# Variants of a nanobody designed against a Sphingomonas phosphohydrolase

The starting design was a 122-residue nanobody (VHH), modelled against a mostly helical surface of a phosphohydrolase from Sphingomonas.

Target sequence: MTEPSYDACIVDAELRARAAYAAPDRHYHDERHLEDCLRELDWVHGLGGGETRLLKWAILWHDAVYEPGRADNEDKSAELAMMELERCGIAAADAAEVARLIRLTADHRAEDGDRLGQLLVSIDLAILGADPSRYADYVAAVRKEYAAVDDDGWKNGRTRVLRQLLDADAIYPHPEFRSRLERQARANIQAELAALEA

Starting nanobody: QVQLQESGGGLVQPGGSLRLSCAASGFTSGIIVMSWVRQAPGEGREWVSAIFDLSGYIYYADSVKGRFTIARDNVKNTLYLLMDSLKSDDTAVYYCARFDLKPGTGTYEYIWGQGTQVTVSS

Backbone model:
């Protein structure tokens, strides 16, 4: 079989990225998470076709490498994305921008002038502002991914993460996500913290 | 080891229809994605369609949307490609492929069938 054409190369790479989310040990960082992020992208207005494509690629790869507790998941996901896109002939600047966006999902911070970064981070965190039953399902799914961590370790680590989110001036760096989701996200997190501390 | 065998190819006139089948044998655990890929003489591969086993997500190439339908029969462990409104441009060898996660490595690969020829000619 000969090497795929440019279009076939990208399609193959995108299918392989999606396939990572279908792995049986994924309970939250799975195909539903990917679909939810892509749906959030569909709601975004004012994007050019090029910007939409960069964000789609960032979404596809951002959790492609994922092992709970590993410190470099986002860096490895970014490296994978850049390598695959460059292999398929995507311009180096565009591949680097996708990698940069993915790396922002490590700490979920984006600067005031960074519209694409603000969008990707806000899309990735949109689950925090879901209705309470969906939020509860998300928490249970993440707990299951961290099954190797005992209950005390889980409570301590989860509490730390949730308090860091509440301490931020804004959970969502993008203003439209903040307007829509910030209040519910803070309510969800506060309810979970109360349950963890009981 | 999973083995894939395609069937259903043949010669058909433009506007006609064919149904391709891909029978999987061997161990079936770990199936994530099943795909149809085609290759015309002297050209590169084209991903025609894919279906994700658990979620049911389906991909179609723009060149075949509305004309081709991918389907999976989990009882028979068989993948289908229903091809309608065939054009001369659809002439190719059609391969079935399955995406498998390699045990113990965290990496993955495609397992390919042998291919079946589809020829669309008047």
């Amino acid at each position: 079989m000969t090497e795929p054409s440019y279009d076939a190369c990208i399609v193959d790479a995108e299918l392989r990225a999606r396939a990572a989310y279908a792995a049986p040990d994924r309970h939250y960082h799975d195909e539903r998470h990917l679909e939810d992020c892509l749906r959030e992208l569909d709601w975004v207005h004012g994007l050019g076709g090029g910007e939409t494509r960069l964000l789609k690629w960032a979404i596809l790869w951002h959790d492609a490498v994922y092992e709970p507790g590993r410190a470099d998941n986002e860096d490895k996901s970014a490296e994978l994305a850049m390598m695959e896109l460059e292999r398929c002939g995507i311009a180096a600047a565009d591949a680097a921008e996708v990698a940069r966006l993915i790396r922002l999902t490590a700490d979920h911070r984006a600067e005031d002038g960074d519209r694409l970064g603000q969008l990707l981070v806000s899309i990735d965190l949109a689950i925090l502002g879901a209705d309470p039953s969906r939020y509860a399902d998300y928490v249970a799914a993440v707990r299951k991914e961290y099954a190797a961590v005992d209950d005390d370790g889980w409570k301590n680590g989860r509490t730390r993460v949730l308090r860091q989110l509440l301490d931020a001036d804004a959970i969502y760096p993008h203003p439209e996500f903040r307007s829509r989701l910030e209040r519910q996200a803070r309510a969800n997190i506060q309810a979970e913290l109360a349950a963890l501390e009981a | 080891q999973v083995q894939l065998q395609e069937s259903g190819g043949g010669l058909v006139q433009p506007g006609g229809s064919l149904r391709l089948s891909c029978a999987a044998s061997g161990f079936t655990s770990g199936i994530i994605v099943m795909s149809w890929v085609r290759q015309a003489p002297g050209e590169g591969r084209e991903w025609v369609s894919a279906i994700f086993d658990l979620s049911g997500y389906i991909y179609y190439a723009d060149s075949v949307k509305g004309r081709f339908t991918i389907a999976r029969d989990n009882v028979k462990n068989t993948l289908y490609l229903l091809m309608d409104s065939l054009k001369s441009d659809d002439t190719a060898v059609y391969y079935c492929a399955r995406f498998d996660l390699k045990p113990g490595t965290g990496t993955y690969e495609y397992i390919w069938g042998q291919g079946t020829q589809v020829t669309v000619s008047s």

Residues are numbered sequentially along each chain, not by an antibody scheme. All structures and effects on binding described here were computed, not measured.

In the nanobody's CDR2 loop, Ala50, Phe52, Tyr57 and Tyr59 covered a helical stripe formed by target Val11, Leu15, Arg18 and Ala19, while Ser55 hydrogen-bonded to target Glu31. From CDR3, Phe99, Tyr108 and Tyr110 gathered around target Arg16, with hydrogen bonds from Tyr108 to that arginine and from Tyr110 to target Asp12. Val33 of CDR1 touched target Ala19. In the framework, Trp47 lay against target Val11, Asp12 and Leu15, and Glu43 and Arg45 met the beginning of the target chain.

Each mutant was compared with the parent sequence, meaning the best design at that point.

## 1. L54R

Leu54 in CDR2 only grazed target Ala22 and Glu31. With arginine in its place, the nanobody was predicted to bind far better, and this mutant became the parent sequence.

Arg54 rested against Pro24 in a target loop, while binder Tyr108 lost its hydrogen bond to target Arg16. A long, charged side chain may have suited this site because it could reach the proline while keeping its tip in water, not far from the target's acidic Glu31.

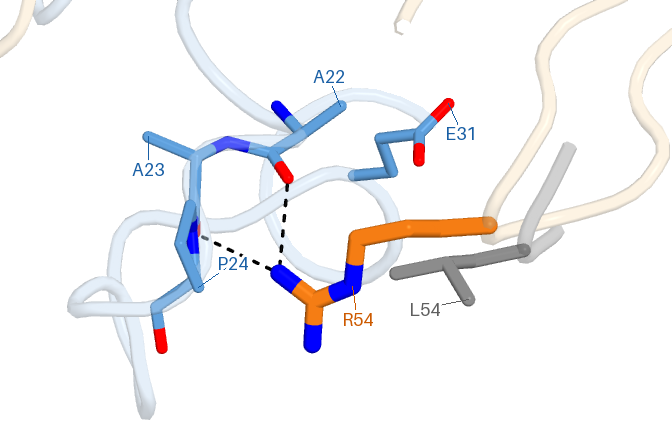
L54R near target Ala22, Ala23, Pro24 and Glu31, with the old side chain gray, the new one orange and target residues blue. Throughout, dashed lines are the polar contacts of just the one model drawn; only those that persist from model to model count as bonds in the text.

## 2. F99V

Phe99 in CDR3, which lay across target Leu15, Arg16 and Ala19, was changed to valine. The edit was expected to hurt binding and was not kept.

Val99 made no lasting contact with the target, probably because its short, branched side chain could not reach the helix. New contacts elsewhere did not compensate: binder Leu101 met target Pro24, and binder Tyr108 hydrogen-bonded to the backbone of target Ala19.

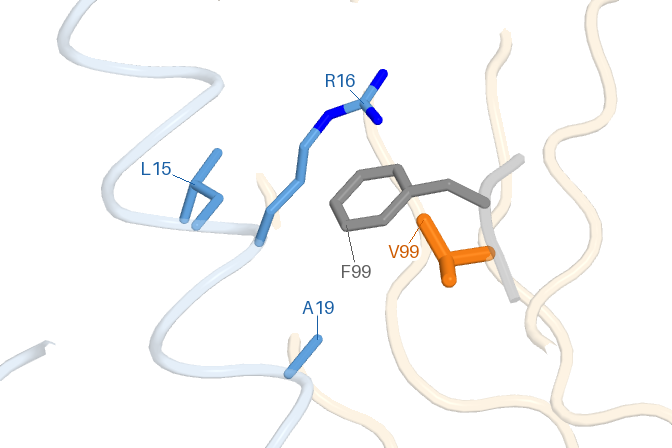
F99V beside target Leu15, Arg16 and Ala19.

## 3. F99A

Alanine next replaced the same phenylalanine over target Leu15, Arg16 and Ala19. Predicted binding was far worse, so Phe99 stayed.

Ala99 also failed to hold any target contact. A lone methyl group presumably left an even larger gap than valine had.

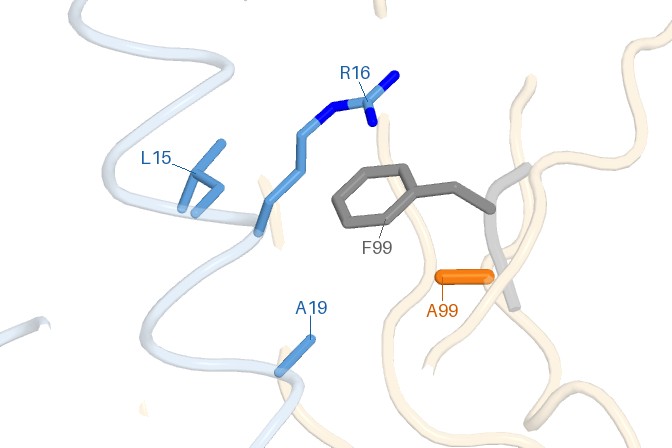
F99A with target Leu15, Arg16 and Ala19.

## 4. Y59D

Tyr59 in CDR2 covered target Val11 and Leu15 before its replacement by aspartate. This mutant was predicted to bind far worse and was set aside.

It could not be placed reliably on the target, so its contacts were unknown. A likely cause was the exchange of a broad ring for a short, charged group, which is costly to bury against hydrocarbon side chains.

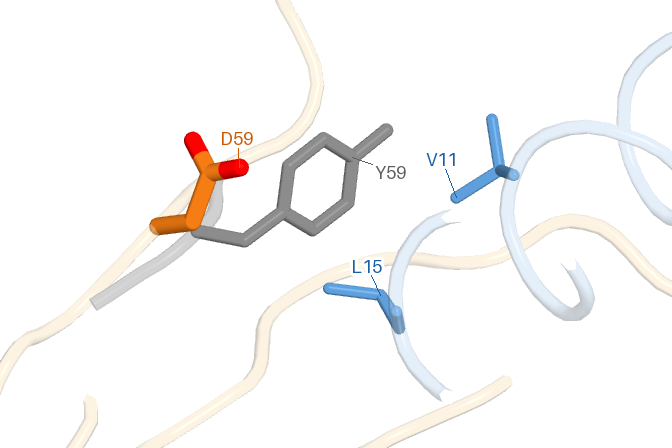
Y59D laid onto the parent sequence's pose, with target Val11 and Leu15.

## 5. R54F

The binder's Arg54, in contact with target Pro24, was exchanged for phenylalanine. Binding was predicted to be worse, and arginine was retained.

Phe54 still lay against the proline, so the contacts alone did not explain the decline. Arginine's charge or flexibility may have added something that a nonpolar ring lacked.

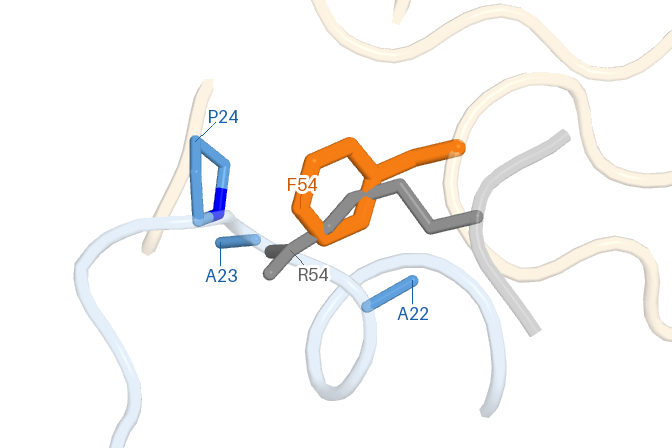
R54F near target Ala22, Ala23 and Pro24.

## 6. S55K

Lysine was substituted for Ser55, the CDR2 residue that hydrogen-bonded to target Glu31. The edit was expected to hurt greatly, leaving the parent sequence unchanged.

Lys55 touched the glutamate but did not keep the hydrogen bond. Although opposite charges attract, lysine was probably too long to put its amino group where the serine hydroxyl had been.

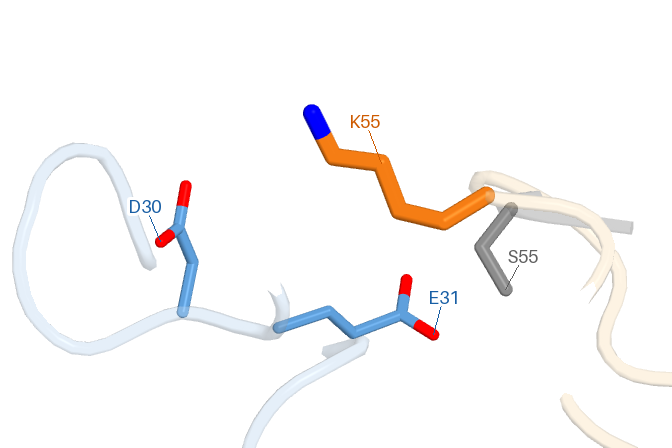
S55K alongside target Asp30 and Glu31.

## 7. F52I

Phe52 in CDR2 sat against target Leu15, Arg18 and Ala19 and was changed to isoleucine. The mutant was predicted to bind better and became the parent sequence, carrying both L54R and F52I.

Ile52 kept the contacts with Arg18 and Ala19, while binder Tyr57 now reached target Leu15. The smaller hydrophobic side chain may have let the neighboring tyrosine settle more closely onto the helix.

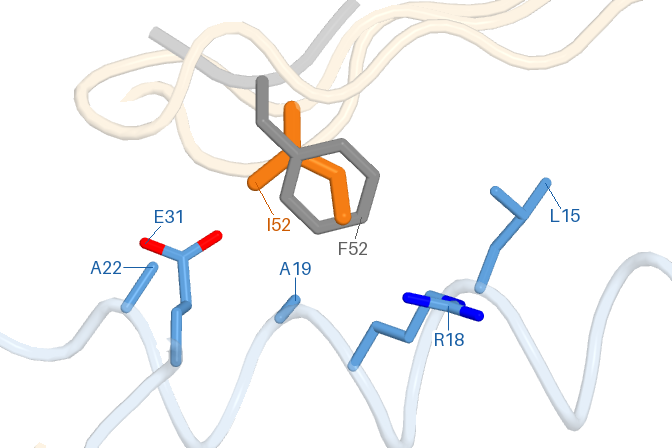
F52I among target Leu15, Arg18, Ala19, Ala22 and Glu31.

## 8. Y108T

Tyr108 in CDR3, which had no persistent target contact in this parent sequence, was replaced by threonine. Predicted binding was about the same, and the edit was not carried forward.

Thr108 likewise did not engage the target, suggesting that the ring had contributed little in this setting.

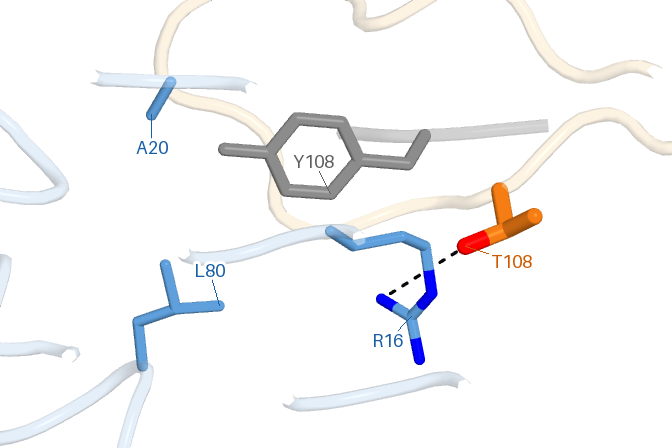
Y108T with target Arg16, Ala20 and Leu80.

## 9. R54Y

Tyrosine took the place of binder Arg54, which leaned on target Pro24. The resulting nanobody was predicted to bind worse, so arginine remained.

Tyr54 found no stable contact, and neighboring Ser55 no longer nestled against target Glu31. Together with R54F, this suggested that a rigid aromatic ring suited the site less well than a flexible, positively charged chain.

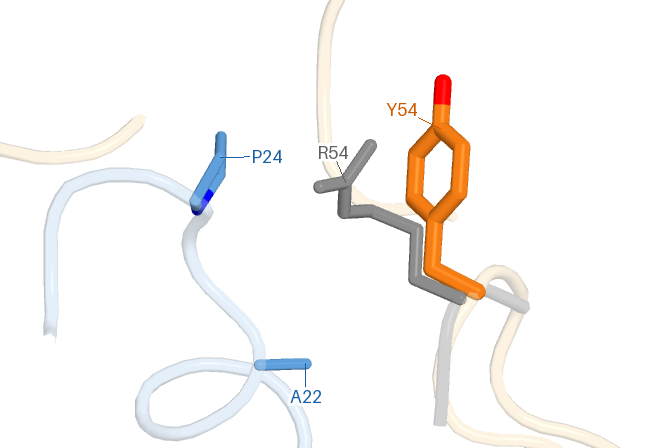
R54Y near target Ala22 and Pro24.

## 10. S55Y

Binder Ser55, lying against target Glu31 and hydrogen-bonded to it, was changed to tyrosine. Far worse binding was predicted, and the mutant was dropped.

No dependable arrangement of the complex emerged. Tyrosine also has a hydroxyl, but carries it beyond a bulky ring. As with lysine, the likely difficulty was a large side chain at a site suited to a short one.

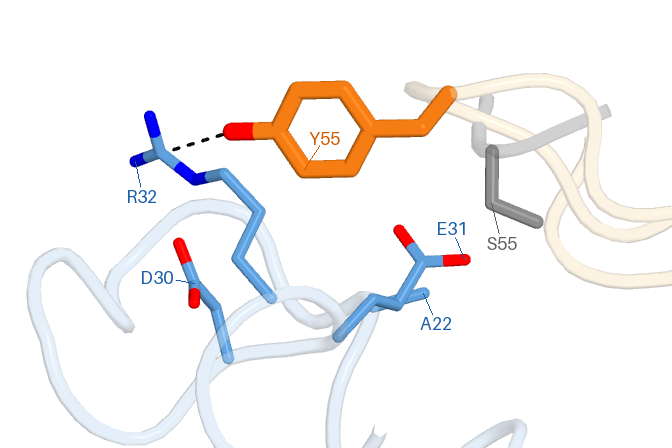
S55Y with target Ala22, Asp30, Glu31 and Arg32.

## 11. Y108N

Asparagine replaced binder Tyr108, which still lacked a consistent partner on the target. The edit was expected to make little difference, and the parent sequence stood.

Asn108 gained no regular contact either, so there was probably little interaction to win or lose.

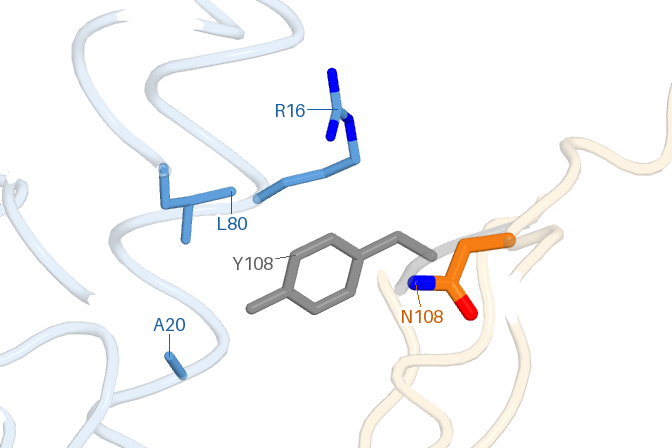
Y108N shown with target Arg16, Ala20 and Leu80.

## 12. Y57I

Tyr57 in CDR2 spanned target Leu15 and Arg18 and was exchanged for isoleucine. This edit was expected to hurt binding severely and was not adopted.

The mutant's position on the target was too uncertain to assign contacts. A flat ring can cover both a leucine and the hydrocarbon stem of an arginine, which the shorter, branched isoleucine perhaps could not do.

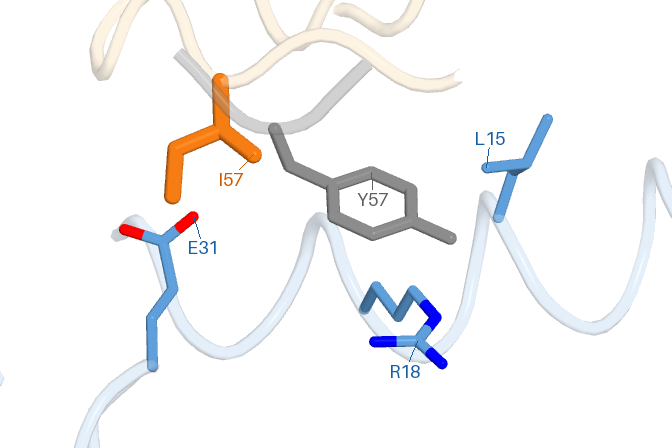
Y57I beside target Leu15, Arg18 and Glu31.

## 13. Y108E

Binder Tyr108, with no firm target contact, was changed to glutamate. The mutant was predicted to bind about as well as the parent sequence, which was kept.

Glu108 formed no lasting interaction, even with the target's positively charged Arg16. Elsewhere, binder Ser55 lost its close fit against target Glu31, at no evident cost. Position 108 thus appeared to tolerate a negative charge as well as small polar groups.

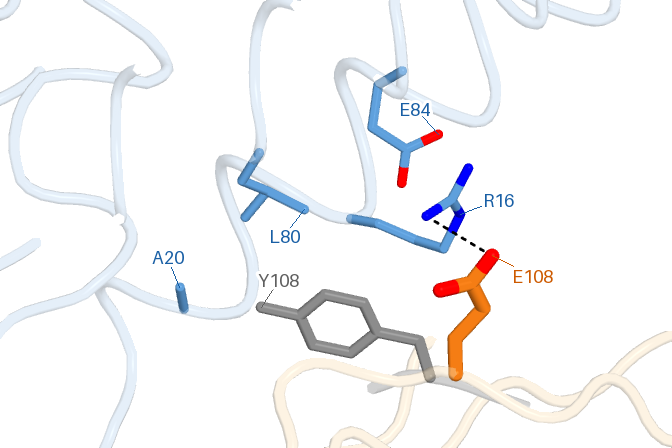
Y108E with target Arg16, Ala20, Leu80 and Glu84.

## 14. F99L

Leucine replaced Phe99 in CDR3, whose contact in this parent sequence was with target Arg16. The edit was expected to help, and it joined L54R and F52I in the new parent sequence.

Leu99 met the same arginine, so that contact did not itself account for the gain. Leucine reaches farther than valine or alanine yet is less bulky than phenylalanine, and it may have filled the space more comfortably.

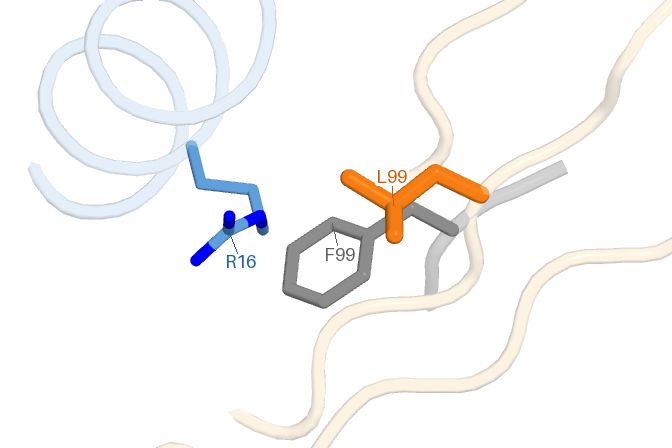
F99L next to target Arg16.

## 15. Y108W

Binder Tyr108, which now rested against target Arg16, was changed to tryptophan. Predicted binding was worse, and tyrosine was retained.

Trp108 touched both Arg16 and Ala19 of the target. However, binder Leu101 lost its own contact with Ala19, and binder Tyr57 lost a hydrogen bond to target Arg18. The larger ring may have made room for itself at the expense of the surrounding interface.

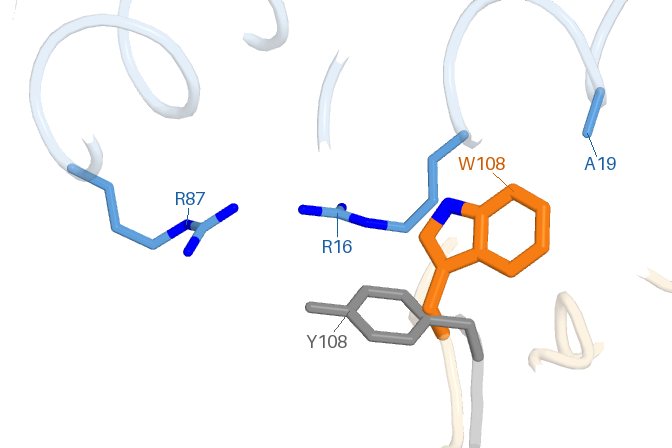
Y108W near target Arg16, Ala19 and Arg87.

## The final design and the target's preferences

The best design of the series combined L54R, F52I and F99L. It was predicted to bind far better than the starting nanobody, and its interface was modelled with confidence.

Final nanobody: QVQLQESGGGLVQPGGSLRLSCAASGFTSGIIVMSWVRQAPGEGREWVSAIIDRSGYIYYADSVKGRFTIARDNVKNTLYLLMDSLKSDDTAVYYCARLDLKPGTGTYEYIWGQGTQVTVSS

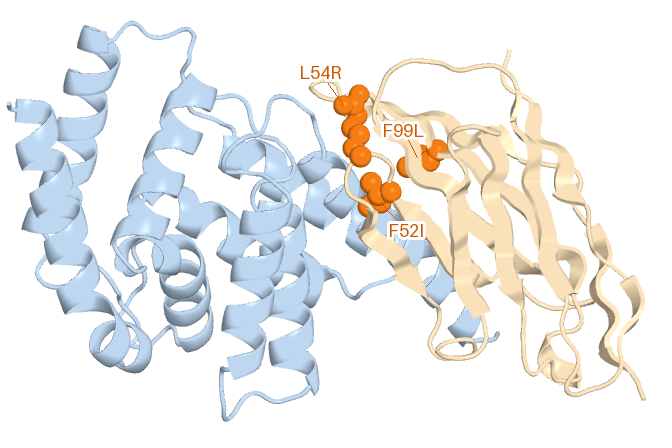
The whole final complex, with the target pale blue, the binder pale orange and the side chains that differ from the start as orange spheres.

The predictions favor a binder that covers the target helix from Ala8 to Ala22 with hydrophobic and aromatic side chains. Binder Tyr57, over target Leu15 and Arg18, and Tyr59, over target Val11, appear central. At binder positions 52 and 99, the preference is for medium-sized aliphatic residues: isoleucine against target Arg18 and Ala19, and leucine against target Arg16. Binder Ile31, Trp47, Ala50 and Leu101 extend this surface, and Tyr110 hydrogen-bonds to target Asp12, although none of these was varied.

Beside that helix, the predictions favor arginine at binder position 54, reaching target Pro24, and a small serine at 55, hydrogen-bonded to target Glu31. Binder position 108 seems to accept several polar residues, at least with Phe99 present. The predictions weigh against leucine or aromatic rings at 54, large side chains at 55, isoleucine at 57, aspartate at 59, short side chains at 99 and tryptophan at 108.